# Mutating a nanobody against carbon monoxide dehydrogenase

The target is carbon monoxide dehydrogenase, or possibly one domain of it, from unclassified Thermoplasmatales.

Target sequence: MQFNGEFEVAAPIKEVYSFLSDIDKIIAIIPDLLSVEKIDANSSRLSVKAGLSFIKGKFNLLFEIKDRKEDDSVAVSARGSGSGSSLDLKASYALRPVDAGKTAVSWNVEMTMGGMVASMGSRVLNGAAEKYIKTLTASFQRSFEDGTKQ

Starting nanobody, numbered sequentially along the chain: QVQLQESGGGLVQAGGSLRLSCAASGRTFIYFNMGWFRQAPGKEREFVATIDTIRDRTYYTDSVKGRFTISRDNAKNTVYLQMNSLKPDDTAVYYCAAGRAGRRRLTLPESFDYWGQGTQVTVSS

Here is the predicted structure of the unmutated complex.
């Protein structure tokens, strides 16, 4: 499965890159995080609660930053299993300044799912993945907004 | 899961100072926004201060600005509230709270998932 899109963040490109290139900052916005075992600056093992209504239990993921280009792009991967299902995910984020206080983020996600969840068909899986990506994108944007804003 | 334990409350005269501490359990402390809320008898729990984990930005309710300082020590898994120039109106149970990054409205209790049991602060005139 493959997904792509673009969104804007209310921050300068250096701040957005600093966030995306810091594995701890990225992990901080992952929904339903249960545990983290940091391996090094580029990789951590995560346990997350399954965020889809049809998948229950825990997923154990190896999360890695695979490549960084300063103020330009970050590439990540997540792979692992849980609840009779498996996940292999690769994502890239390309940054472009819009103006001094705003950055455009172009993203691409390539995802392979296996086991029980793969039998549900591509339409159901695409819908669930899009909803999860929307949630993560919103959390990303909110990390740069004024915390007092309604 | 995270467990939070407040300490440092007590009785102090108006104009005095107290430092509250909140120790967090587990290895996930660095992934949480941390906050302090307070509740006086007969009132709703109100926002006091928050420090976010992404940008280390601090937020304060207007009545404590310039008197209270929130800070964190990631090595000790601890968040602090330094309270100076205390007033009788600051009398309340103070609660430590932890919430995931990327939440909206860091001044609202709904943005926090984990709470301590609270510590009493009493400011006498």
């Amino acid at each position: 499965m493959q997904f792509n899109g673009e969104f804007e963040v209310a921050a300068p490109i250096k701040e957005v890159y600093s966030f995306l290139s810091d594995i701890d900052k990225i992990i901080a916005i992952i929904p339903d995080l249960l545990s983290v075992e940091k391996i090094d600056a580029n990789s951590s093992r995560l346990s997350v609660k399954a965020g889809l209504s049809f998948i229950k239990g825990k997923f154990n993921l190896l999360f890695e930053i695979k490549d960084r280009k300063e103020d330009d792009s970050v590439a990540v991967s997540a792979r692992g299993s849980g609840s009779g299902s498996s996940l292999d995910l690769k994502a890239s984020y390309a940054l472009r300044p819009v103006d001094a206080g705003k950055t455009a983020v172009s993203w691409n996600v390539e995802m392979t799912m296996g086991g029980m969840v793969a039998s549900m068909g591509s339409r159901v899986l695409n819908g669930a993945a899009e909803k999860y990506i929307k949630t993560l994108t919103a959390s990303f944007q909110r990390s740069f907004e004024d915390g007092t804003k309604q | 899961q995270v467990q939070l334990q407040e300490s440092g409350g007590g009785l102090v005269q108006a104009g005095g100072s107290l430092r509250l501490s909140c120790a967090a359990s587990g290895r996930t402390f660095i992934y949480f926004n941390m906050g302090w809320f307070r509740q006086a008898p007969g009132k709703e729990r109100e926002f006091v201060a928050t420090i976010d984990t992404i940008r280390d930005r601090t937020y304060y309710t207007d009545s404590v600005k310039g008197r209270f300082t929130i800070s964190r020590d990631n090595a000790k898994n601890t968040v602090y509230l330094q309270m100076n120039s205390l007033k009788p109106d600051d009398t309340a149970v103070y609660y430590c709270a932890a919430g995931r990054a990327g939440r909206r409205r860091l001044t609202l209790p709904e943005s926090f998932d984990y709470w301590g049991q609270g510590t009493q602060v009493t400011v006498s005139s």

All structures and binding outcomes here are computed predictions, not measurements.

## A101D

What happens to binding if we go with A101D?

Prediction: It gets weaker than in the starting design.

In the binder's CDR3, Ala101 rests against the target's helical Ala28, while aspartate finds no lasting partner. A charged group is probably a poor match for this small nonpolar spot. We keep the starting design.

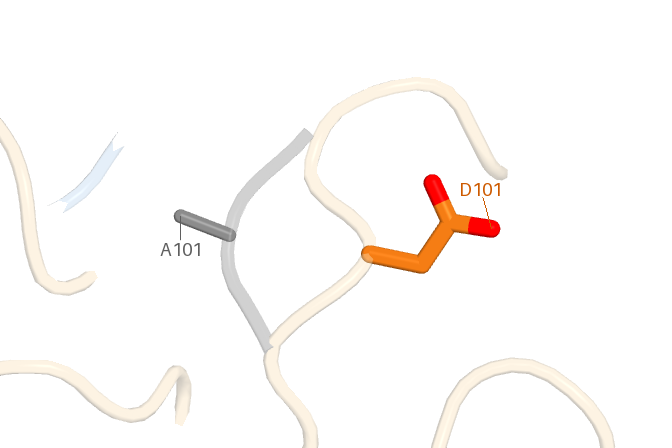
A101D, with the old binder overlaid on the new pose, the old side chain gray and the new one orange; target residues, blue in the close-ups, are too distant to draw. Throughout, dashed lines are the polar contacts of just the one model drawn; the text counts only contacts that most of the models share.

## I54L and R104P

Do I54L and R104P damage the interface?

Prediction: No, binding likely holds.

In CDR2, leucine keeps Ile54's contacts with the target's Phe19, Lys25 and Ser143, though not its backbone hydrogen bond to Lys25. In CDR3, proline still touches the target's Arg142, without Arg104's like charge. Losses and gains may cancel, and neither mutation is kept.

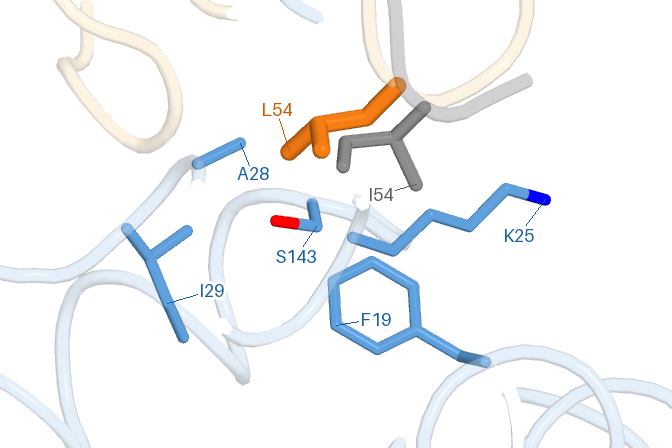
I54L beside the target's Phe19, Lys25 and Ser143.

## F32L

Is the F32L candidate the better binder?

Prediction: Yes, it comes out ahead.

Neither side chain at this CDR1 position holds a steady contact with the target, so the benefit is presumably indirect. The smaller leucine may let the loop settle differently: binder Thr28 now reaches the target's Leu33 and Ser35. F32L carries forward.

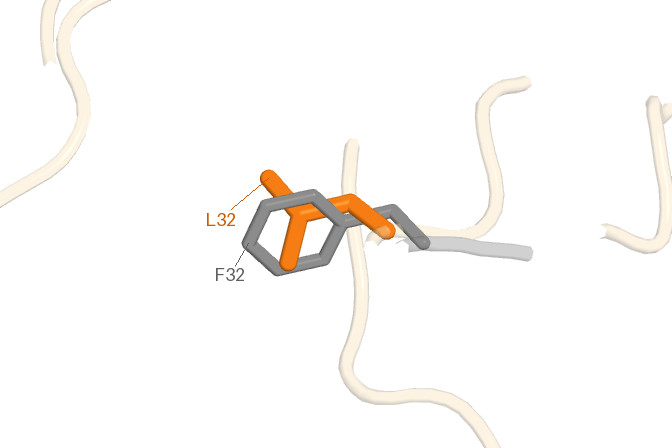
F32L, with no target residue near enough to show.

## T28L

What does T28L do to binding?

Prediction: It improves on the best design so far.

Leucine preserves this CDR1 position's contacts with the target's Leu33 and Ser35 and adds Leu34, where a loop runs into a strand. A longer nonpolar side chain plausibly covers that stretch better than threonine. T28L is kept.

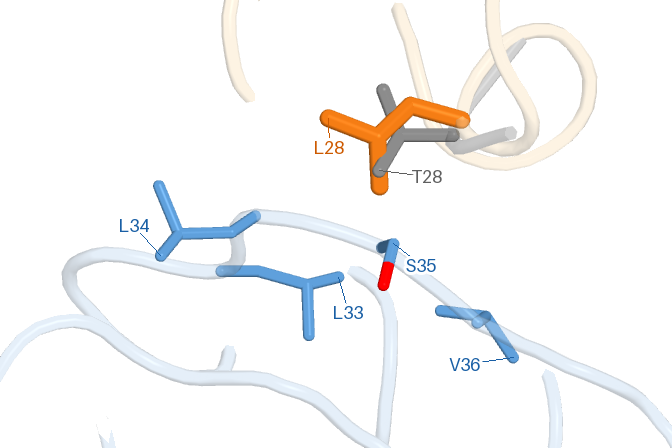
T28L alongside target residues Leu33 to Val36.

## Y31W

Does Y31W harm the interface?

Prediction: Yes, binding likely suffers badly.

Tyr31 in CDR1 hydrogen-bonds to the target's Asp24 and nestles against Ile27, Ala28 and Val36. Tryptophan has the same neighbors but bonds to the backbone of Asp24 instead. Losing the hydroxyl or adding bulk could explain the drop, so tyrosine stays.

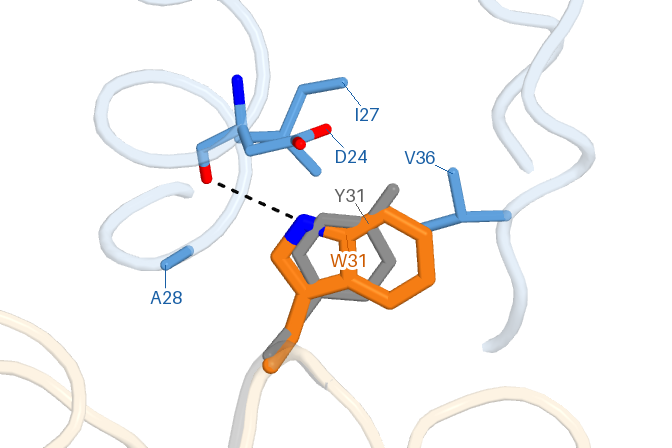
Y31W among the target's Asp24, Ile27, Ala28 and Val36.

## I54V and R104G

Does combining I54V with R104G make a better binder?

Prediction: No, a much worse one.

Valine retains the target's Phe19 and Ser143 but loses Lys25, Ala28 and Ile29. Binder Arg104 by now forms a salt bridge with the target's Glu145, which glycine cannot replace. Both mutations strip away contact, so either could be responsible. Both are dropped.

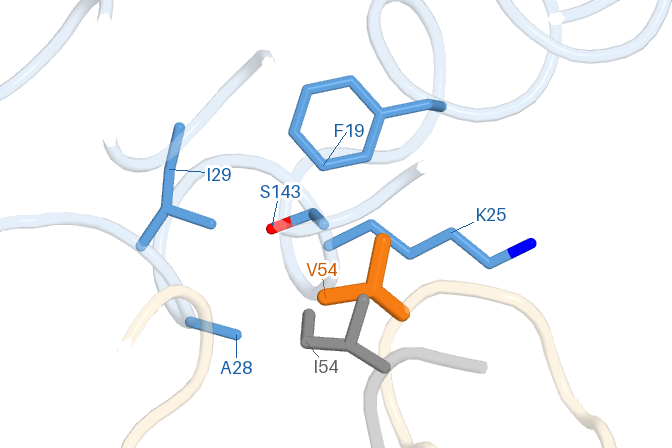
I54V near the target's Phe19, Lys25, Ala28, Ile29 and Ser143.

## R27L and G102L

What happens to binding with R27L and G102L?

Prediction: It gets far weaker.

In CDR1, Arg27 gives up its salt bridge to the target's Glu37. In CDR3, Gly102 trades a backbone hydrogen bond with the target's Arg142 for a leucine contact with Ile29. The added nonpolar surface seems not to repay the lost polar interactions, and we discard the pair.

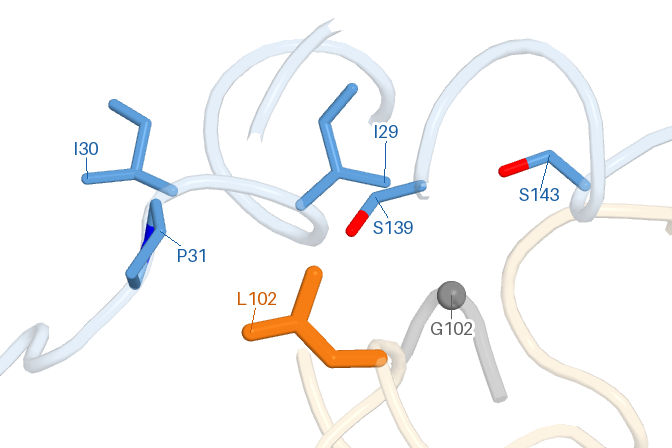
G102L with the target's Ile29, Ile30, Pro31, Ser139 and Ser143.

## R100K and R103Q

Do R100K and R103Q weaken the interface?

Prediction: No, they likely benefit binding.

Like arginine, Lys100 in CDR3 hydrogen-bonds to the backbone of the target's Ala28 and Ile30, and it also leans on Ile29. Binder position 103 only grazes the target's Arg142 either way, though glutamine removes a positive charge near it. Either change could help, and both join the best design so far.

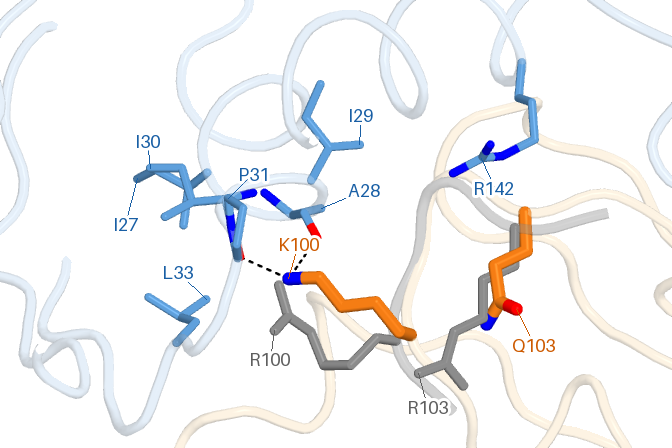
R100K and R103Q with target residues including Ala28, Ile29, Ile30 and Arg142.

## L32Y

Is L32Y an improvement?

Prediction: No, it is far worse.

Binder Leu32 has no regular target partner, and tyrosine merely brushes the target's Leu33. Meanwhile, binder Arg55 loses its hydrogen bonds to the backbone of the target's Arg142 and Ser143. Leucine has now outperformed both aromatic residues, suggesting that a ring here disturbs how the binder sits. Leu32 stays.

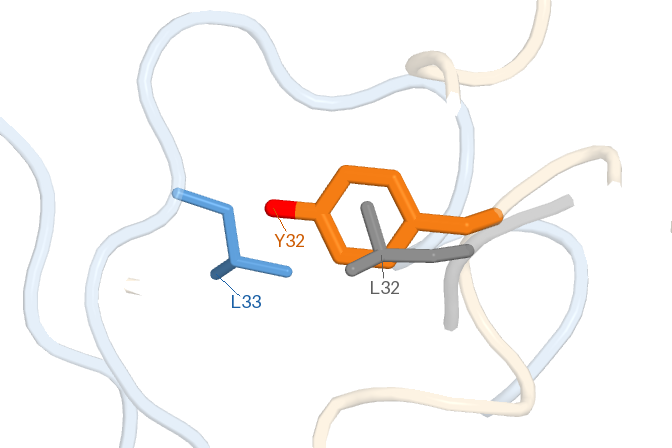
L32Y next to the target's Leu33.

## D56W and G102Y

How does binding respond to D56W and G102Y?

Prediction: It weakens sharply.

Asp56 in CDR2 forms a salt bridge with the target's Lys25, whereas tryptophan engages nothing consistently. Tyr102 reaches the target's Pro31 but loses glycine's backbone bond to Arg142. That echoes G102L, although neither candidate isolates position 102. Neither mutation is kept.

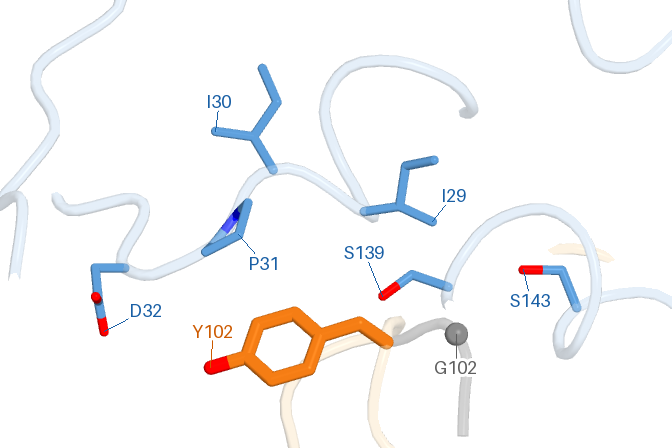
G102Y with target residues Ile29 to Asp32, Ser139 and Ser143.

## L28R

Does L28R damage the interface?

Prediction: Yes, likely by a wide margin.

Arginine hydrogen-bonds to the backbone of the target's Leu33 but abandons leucine's snug contact with Leu33, Leu34 and Ser35. This patch appears to reward nonpolar coverage more than a polar bond, so we keep Leu28.

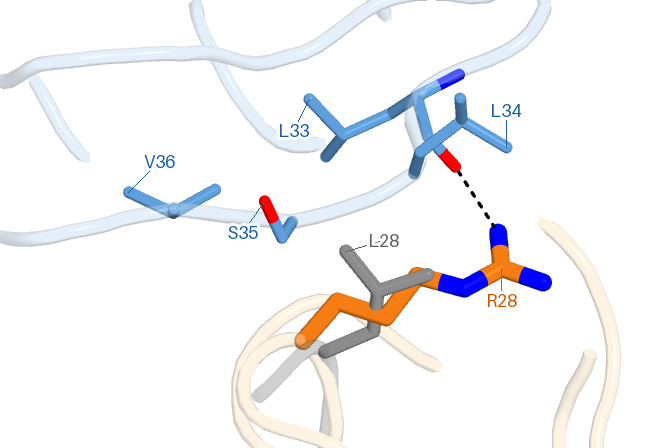
L28R beside target residues Leu33 to Val36.

## A101Q

Is the A101Q candidate the stronger binder?

Prediction: No, it is much weaker.

Glutamine touches the target's Ile29 as well as Ala28, but binder Ile54 and Arg55 lose their respective contacts with the target's Ser143 and Arg142. Taken with A101D, this suggests that a larger, polar side chain fits poorly here, even without a charge. Alanine remains.

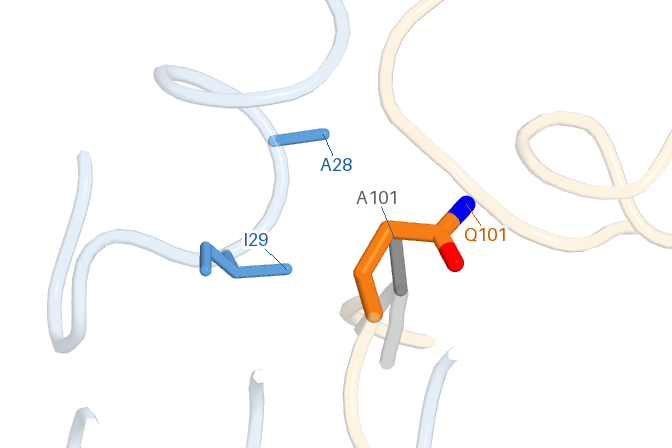
A101Q with the target's Ala28 and Ile29.

## I54Y and R104K

What happens if we go with I54Y and R104K?

Prediction: Binding gets far weaker.

Tyr54 hydrogen-bonds to the target's Glu15 and reaches Phe144, but loses Ser143 and the backbone bond to Lys25. Lys104 keeps only the target's Arg142, with no bridge to Glu145. The bulky ring may displace CDR2, but the two effects cannot be separated. Both mutations are dropped.

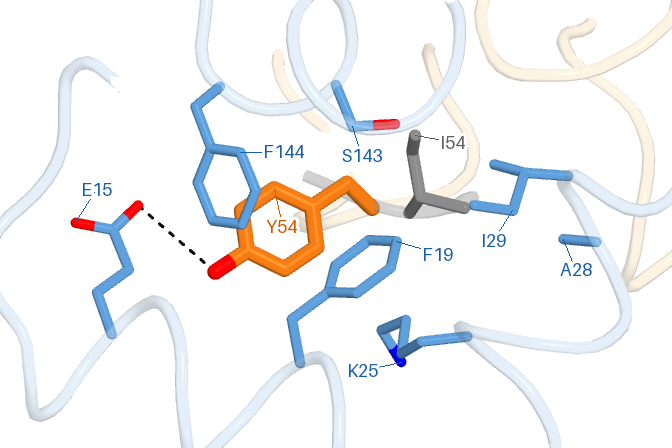
I54Y amid target residues including Glu15, Phe19, Lys25 and Phe144.

## L28F and R104W

Do L28F and R104W hurt binding?

Prediction: Yes, likely a great deal.

Phe28 extends leucine's contacts to the target's Val36. Trp104 keeps arginine's neighbors, with a hydrogen bond to the target's Glu145 replacing the salt bridge. Binder Lys100 slips off the target's Ile29, but the contacts do not really explain so large a drop. We keep neither mutation.

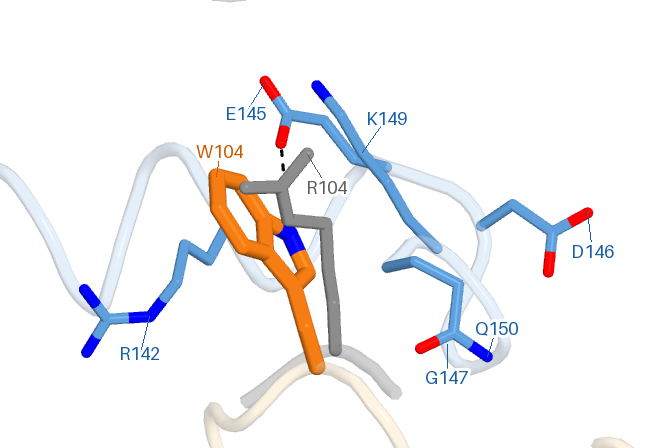
R104W near target residues including Arg142, Glu145 and Lys149.

## T53V

Does T53V make a better binder?

Prediction: No, a comparable one.

Threonine and valine are similar in shape, and at this CDR2 position both only skim the target's Lys25. The hydroxyl seems to matter little, and the best design so far is unchanged.

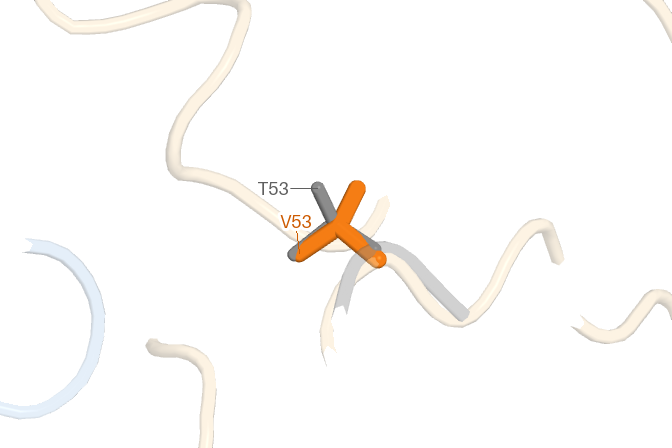
T53V, with no target residue close enough to draw.

## Y31M and A101Q

What do Y31M and A101Q do to binding?

Prediction: It gets far weaker, and the binder cannot be placed reliably on the target.

The new contacts are therefore unknown. Methionine lacks the hydroxyl that binder Tyr31 can offer the target's Asp24, but A101Q alone already carries a large predicted penalty, so methionine's share is unclear. The pair is discarded.

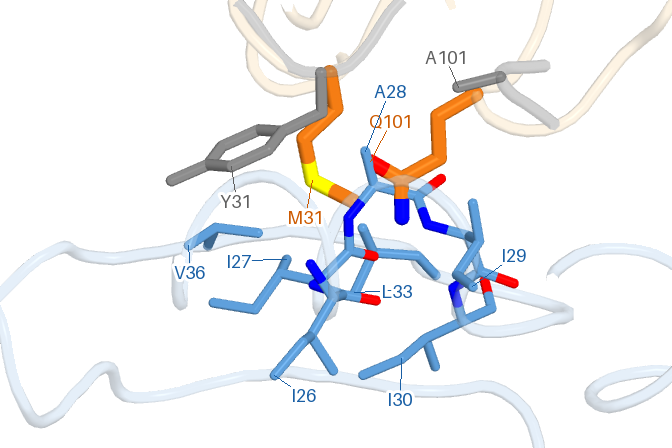
Y31M and A101Q overlaid on the earlier design's pose, with target residues including Ile27, Ala28, Ile29 and Val36.

## R104Y

Does R104Y damage the interface?

Prediction: No, binding likely holds.

Tyrosine keeps arginine's contacts with the target's Arg142, Glu145 and Lys149, and swaps the Glu145 salt bridge for a hydrogen bond. A positive charge therefore seems dispensable at binder position 104. With no clear gain, arginine stays.

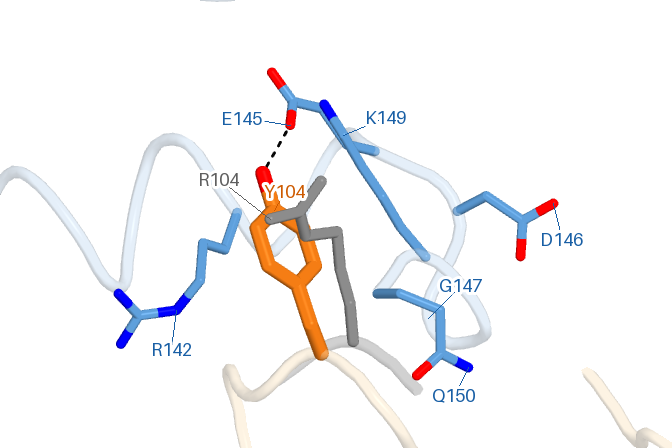
R104Y with target residues including Arg142, Glu145 and Lys149.

## The overall best design

The best design carries T28L, F32L, R100K and R103Q. It is predicted to bind far better than the starting nanobody, with a confidently modelled interface.

Final sequence: QVQLQESGGGLVQAGGSLRLSCAASGRLFIYLNMGWFRQAPGKEREFVATIDTIRDRTYYTDSVKGRFTISRDNAKNTVYLQMNSLKPDDTAVYYCAAGKAGQRRLTLPESFDYWGQGTQVTVSS

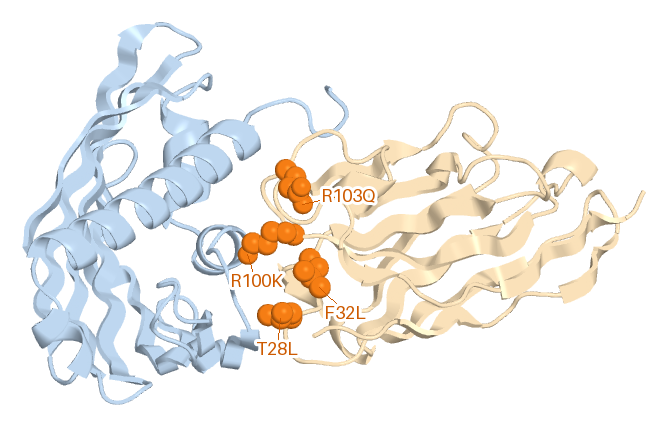
The final complex, with the target pale blue, the binder pale orange and the mutated side chains as orange spheres.

## What this target wants from a binder

In CDR1, the predictions favor leucine at 28 to cover the target's Leu33 to Ser35, and tyrosine at 31 to bond with Asp24 while resting on Ile27, Ala28 and Val36. They also favor leucine over an aromatic ring at 32, despite its lack of direct contact.

In CDR2, they favor a medium-sized aliphatic residue at 54, against the target's Phe19 and Ser143. The modelled interface also uses binder Asp56 to pair with the target's Lys25, and binder Arg55 to bond with the backbone of Arg142, Ser143 and Glu145.

In CDR3, they favor Lys100, which reaches the backbone of the target's Ala28 and Ile30, in combination with Gln103. Small residues look best at 101 and 102, though the evidence for Gly102 comes only from paired mutations. Position 104 accepts arginine or tyrosine, while binder Arg105 and Leu106 hold the target's C-terminal loop through backbone hydrogen bonds.

The predictions argue against arginine at 28, tryptophan at 31 and larger polar residues at 101. More tentatively, they discourage giving up the salt bridges of binder Arg27 and Asp56. Extra contact alone is a poor guide, since several bulkier side chains reach more of the target in candidates predicted to bind far worse.